# Fitting a helical minibinder to a β-sheet surface of a DUF2188 protein

The site on this target, a DUF2188 domain-containing protein from Luteibacter anthropi, poses a mixed chemical problem. Its strands present aromatic rings alongside charged side chains and exposed backbone, so a binder has to cover greasy surface without leaving polar groups buried and unpaired.

Target sequence: MSPIFIFYPEINGRSWRVLVSGGKKTEFAKEGQAVAFAMSSAETLKRRGRAVKVFKESLAGHWVQLPIPVSSTQLPLGG

Starting 72-residue minibinder: SPARLARAYLRGYADTGDETILEELIRMARGYSPADRDNLEPMLNAYIAEAEHDGNDDKRRAYSRILDEALP

In silico complex, binder last:
Amino acid sequence: MSPIFIFYPEINGRSWRVLVSGGKKTEFAKEGQAVAFAMSSAETLKRRGRAVKVFKESLAGHWVQLPIPVSSTQLPLGG
Amino acid sequence: SPARLARAYLRGYADTGDETILEELIRMARGYSPADRDNLEPMLNAYIAEAEHDGNDDKRRAYSRILDEALP
């Protein structure tokens, strides 16, 4: 199972951090950007045959699993 | 709340390296309800993964110690 973690910004920082299992840690200014990147990364890992879960930290320190949207039956248009 | 407090303790350790913060978190976590344990474990897993990515062996060992000693 390949976890993807979305970290809430630290008090001294303003960046949402996304850590992809076996991959890069990437920073985003906005929550929506971090979530979108995490979901795109999850789809890529799923296409490679990996079981994937996405976890997100809240302001209160709670970690919740986010649902990964069911992919359309259409193929990606460019890759 | 226990989740907010645990997160604050992990941040305090990250900022200072103060081992007494880890010891206090371990002591608190041994008394956690099942719900609070259910939250602490994924929190630690996430921060362990980040420490491993960053090559920070001190954090990785410290956070792993909390898992081993508080959530056996």

None of these binders has been made or assayed; all structures and binding effects are predictions. Each trial is compared with the parent sequence, meaning the best design up to that point, and mutations are always in the binder. At the start, binder helix 1 lies near target E57, A60 and H62, while helix 3 runs from target W63 across F5 and F7 to R17 and K25.

1. A3->Y and M43->L change an alanine that touches target H62 and a methionine that rests on target W63. The pair is predicted to be very harmful. The variant cannot be placed reliably, so its contacts are unknown. Tyrosine may be too bulky, or branched leucine may fit the indole less well than flexible methionine.

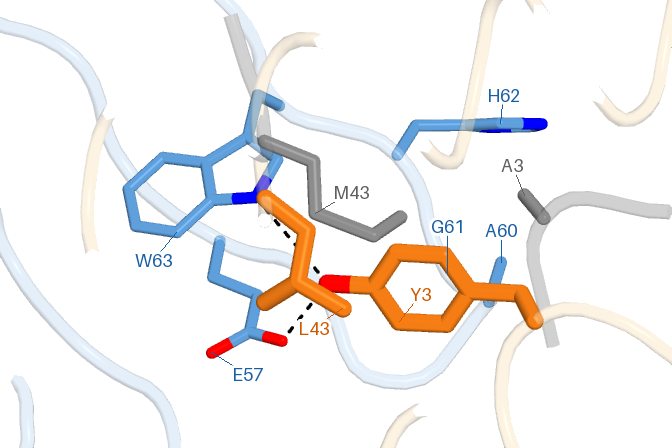
A3->Y and M43->L near target E57, A60, G61, H62 and W63, with old side chains in gray, new ones in orange and target residues in blue. Throughout, dashed lines are the polar contacts of just the one model drawn; the text counts only contacts that most of the models share.

2. A46->G and A49->G remove two methyl groups from helix 3, where A46 sits against target F5, F7 and W63, and A49 against F5. Predicted binding is greatly reduced. The binder shifts, with G46 only grazing target F5, F7 and L19, and G49 only grazing L19. Lost hydrophobic contact and glycine's poor helix propensity probably both contribute.

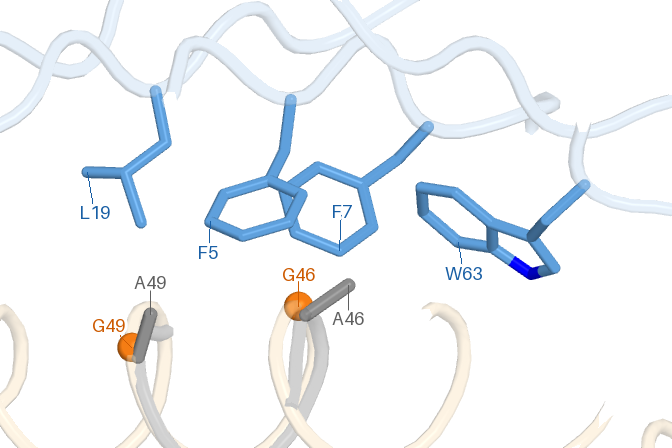
A46->G and A49->G with target F5, F7, L19 and W63.

3. N45->R lengthens a helix 3 residue that just brushes target F5. The mutation is predicted to be harmless but brings no clear gain, so it is not kept. Arginine makes equally little contact with F5, although binder N39 now touches target H62. Position 45 seems too peripheral for this swap to matter.

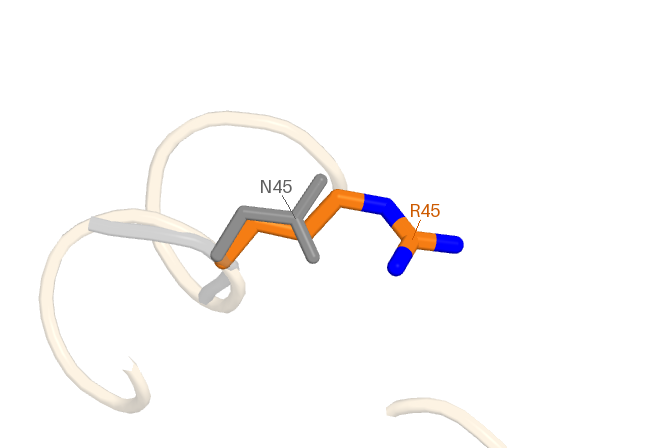
N45->R, with no target residue close enough to be drawn.

4. A3->P and R7->Q both fall in helix 1. A3 touches target H62, while R7 lies against target E57, forms a salt bridge with it and hydrogen-bonds to the backbone of target Y8. The combination is computed to be favorable and becomes the parent sequence. P3 contacts target G61 and H62, and Q7 hydrogen-bonds to E57 while touching G61. Binder R11 now supplies a salt bridge to E57, and binder M43 also reaches G61. Proline is usually tolerated in a helix's first turn, and the shorter glutamine may let the helix settle closer, but neither can be credited alone.

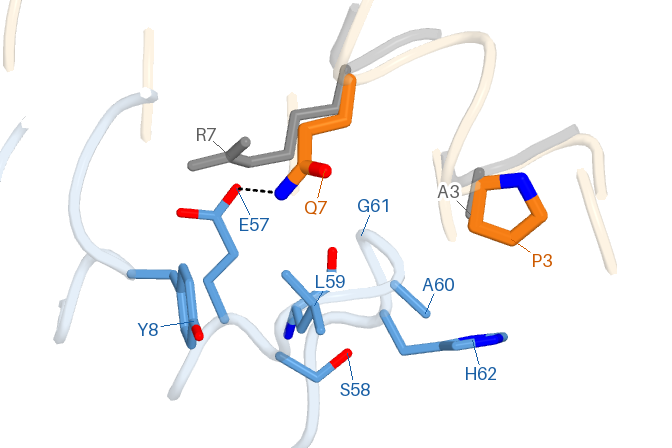
R7->Q and A3->P with target Y8 and E57 through H62.

5. E23->D in helix 2, P34->R in helix 3 and N56->D in a loop alter residues that have no consistent contact with the target. Predicted binding is improved, and all three join the parent sequence. The new residues make no lasting contact either, so the interface does not explain the gain. An effect on the binder's own fold is possible.

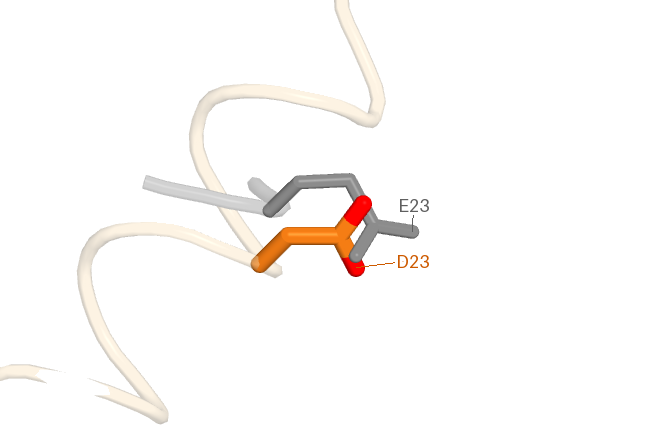
E23->D, with no target residue near enough to show.

6. P3->D, Q7->A and N39->S change three residues gathered around target G61. P3 touches target G61 and H62, Q7 hydrogen-bonds to E57, and N39 hydrogen-bonds to the backbone of G61 and W63. This variant is expected to be a much weaker binder. No dependable arrangement of the complex emerges. Alanine cannot replace glutamine's hydrogen bond and serine may be too short to replace asparagine's, though the individual costs are unresolved.

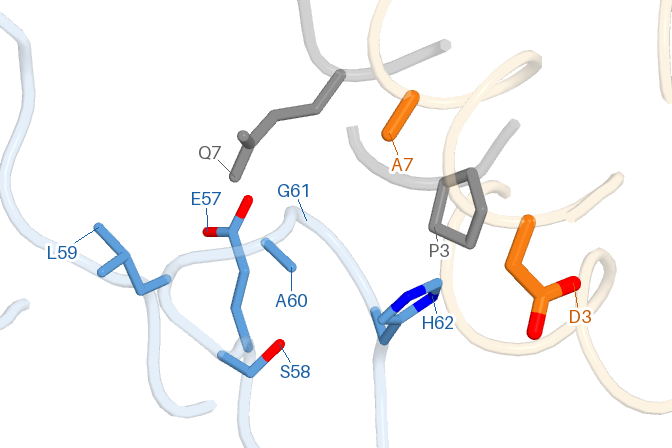
Q7->A and P3->D beside target E57 through H62.

7. A49->E puts a carboxylate where a methyl group meets target F5. It is computed to be strongly unfavorable, and the binding geometry becomes uncertain. The likely problem is that glutamate needs more room and must shed water beside a phenyl ring that offers no compensating charge.

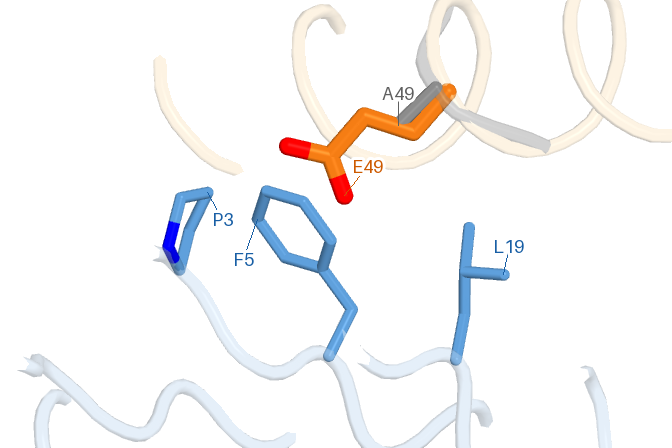
A49->E overlaid on the parent's pose, with target P3, F5 and L19.

8. A46->L enlarges the residue nestled among target F5, F7 and W63. Predicted binding is sharply reduced, with no trustworthy placement of the binder. Since leucine is hydrophobic and forms helices well, size is the probable cause: the rings seem to leave room for little more than a methyl group.

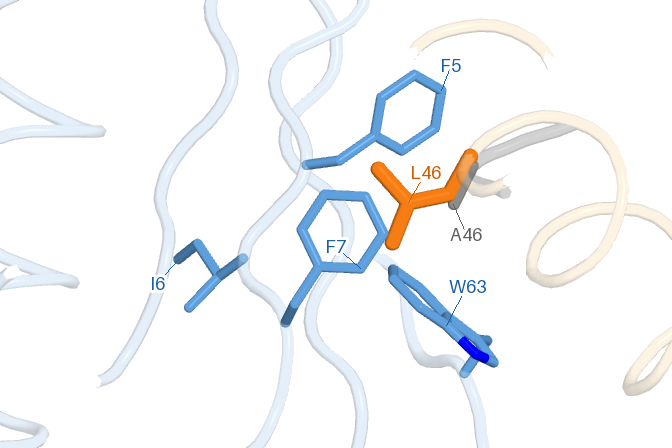
A46->L overlaid on the parent's pose, with target F5, I6, F7 and W63.

9. A46->R and E50->N change that same alanine among the rings and a glutamate that touches target F7 and forms salt bridges with target R17 and K25. Together they are predicted to be very harmful. New contacts cannot be assigned. Arginine plausibly crowds the aromatic cluster, while the shorter, neutral asparagine gives up the charge pairing.

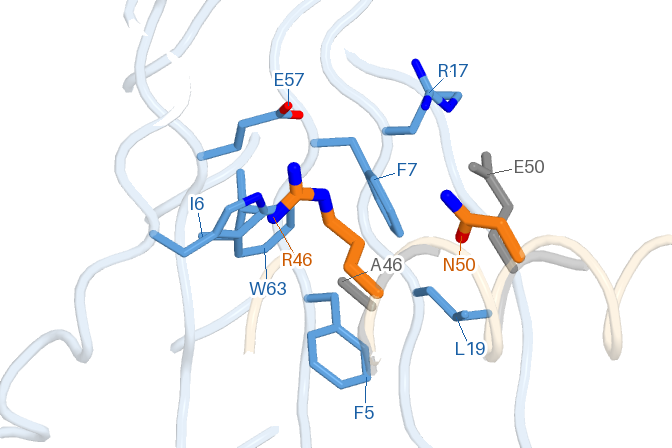
E50->N and A46->R overlaid on the parent's pose, with target residues including F5, F7, R17 and W63.

10. Q7->M, H53->E and D54->S affect both ends of the interface. Q7 hydrogen-bonds to target E57, H53 leans on target L19 and K25, and D54 forms a salt bridge with K25. The result is expected to be a far weaker binder, and its position on the target is unresolved. Methionine lacks glutamine's donor and serine lacks aspartate's charge; the new glutamate apparently does not compensate and may carry its own cost.

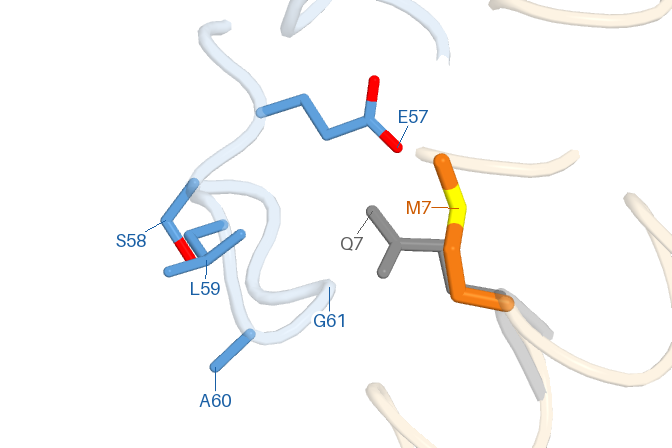
Q7->M overlaid on the parent's pose, with target E57 through G61.

11. P3->E, Q7->I and R11->K rework helix 1, where P3 touches target G61 and H62, and both Q7 and R11 engage target E57. The set is computed to be highly unfavorable and yields no credible complex. Lysine preserves the charge, so suspicion falls more on losing the proline ring or on placing nonpolar, β-branched isoleucine by a carboxylate.

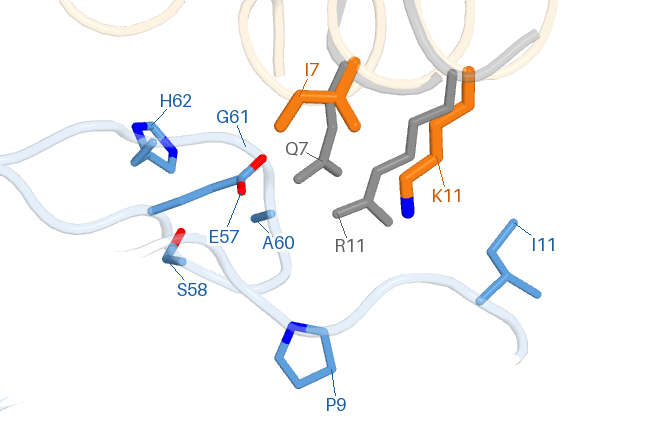
R11->K and Q7->I overlaid on the parent's pose, with target residues including P9, I11, E57 and G61.

12. M43->A and E50->L replace the methionine lying on target G61 and W63 and the glutamate paired with target R17 and K25. Predicted binding is much reduced. A43 still touches W63 and L50 touches target F7, but position 43 loses G61 and position 50 loses both salt bridges. Helix 1 changes partners too: P3 leaves target G61 and H62, and R4 loses its backbone hydrogen bond to target A60. Binder Q7 gains contact with H62, and R11 lies against target E57 and bonds to the P9 backbone. These gains apparently cannot offset the lost packing and charge pairing.

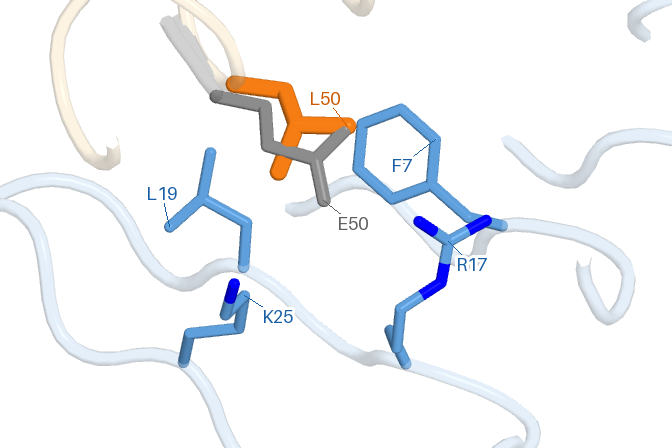
E50->L with target F7, R17, L19 and K25.

13. A49->L and E50->P alter neighbors in helix 3, the first touching target F5 and the second target F7, R17 and K25. This pair is predicted to be severely harmful, leaving the bound structure in doubt. Proline removes the charge and probably distorts the helix at this internal position, which masks whatever leucine does alone.

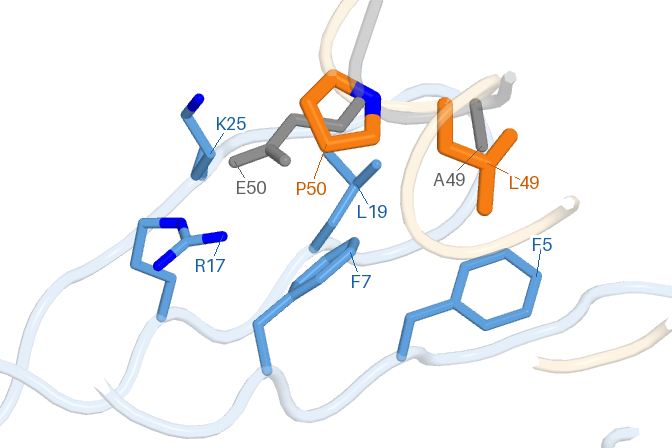
E50->P and A49->L overlaid on the parent's pose, with target F5, F7, R17, L19 and K25.

14. A46->G and Y47->I change the alanine among target F5, F7 and W63 and a tyrosine that contacts F7 and hydrogen-bonds to target E57. A much weaker binder is expected, and no binding mode can be assigned with confidence. Isoleucine offers neither ring nor hydroxyl, and glycine presumably leaves a gap and loosens the helix, as suggested in trial 2.

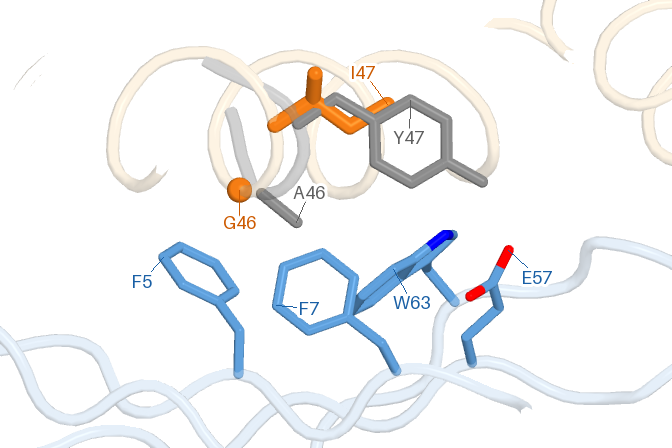
A46->G and Y47->I overlaid on the parent's pose, with target F5, F7, E57 and W63.

15. P42->V replaces a helix 3 proline that rests against target W63. The mutation is predicted to be helpful and enters the parent sequence. Valine keeps the W63 contact and also reaches target F55. Covering more aromatic surface is the likely benefit, and restoring a backbone NH may also steady the helix.

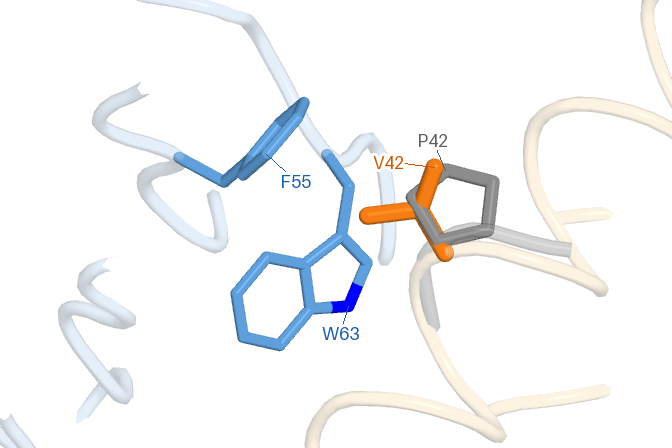
P42->V with target F55 and W63.

16. D54->P replaces the aspartate near the end of helix 3 that pairs with target K25. Predicted binding is reduced, and the parent sequence stands. P54 has no persistent target contact, binder H53 loses target L19, and binder Y47 no longer presses against target E57. Binder R11 also comes close to the like-charged target R17. The missing salt bridge and a disturbed helix end could both be responsible.

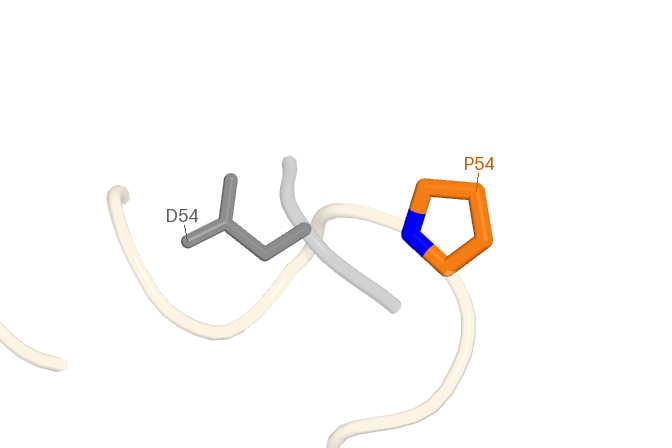
D54->P with the parent overlaid on the variant's pose and no target residue close enough to be drawn.

The best design comes from trial 15 and carries A3->P, R7->Q, E23->D, P34->R, P42->V and N56->D. Its interface is modelled with confidence, and it is expected to be a much stronger binder than the starting design.

Final sequence: SPPRLAQAYLRGYADTGDETILDELIRMARGYSRADRDNLEVMLNAYIAEAEHDGDDDKRRAYSRILDEALP

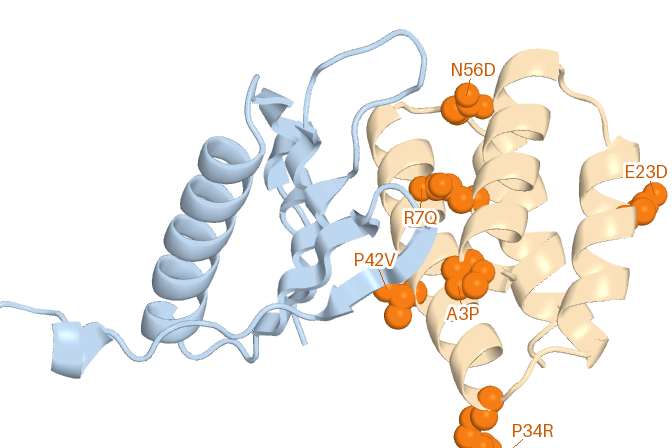
The whole final complex, with the target in pale blue, the binder in pale orange and side chains that differ from the start as orange spheres.

For this target, the predictions favor a close-fitting hydrophobic face on helix 3. Alanines at binder positions 46 and 49 lie against the target's rings, valine at 42 covers target F55 and W63, and methionine at 43 spans G61 and W63. Tyrosine at 47 combines aromatic contact with a hydrogen bond to target E57.

Around that core, they favor matched polar groups: acids at binder position 50, facing target R17 and K25, and at 54, facing K25, with H53 against target L19 and K25. At the other end, the preferred design has proline at 3 by target G61 and H62, a backbone hydrogen bond from position 4 to A60, glutamine at 7 for E57 and the S58 backbone, and asparagine at 39 for the G61 and W63 backbone.

The clearest things to avoid, each computed as a single mutation, are leucine's bulk at 46, glutamate at 49 and proline at 54. Glycine at 46 or 49, loss of the acid at 50 and nonpolar residues at 7 also look unfavorable, although that evidence comes only from combined mutations.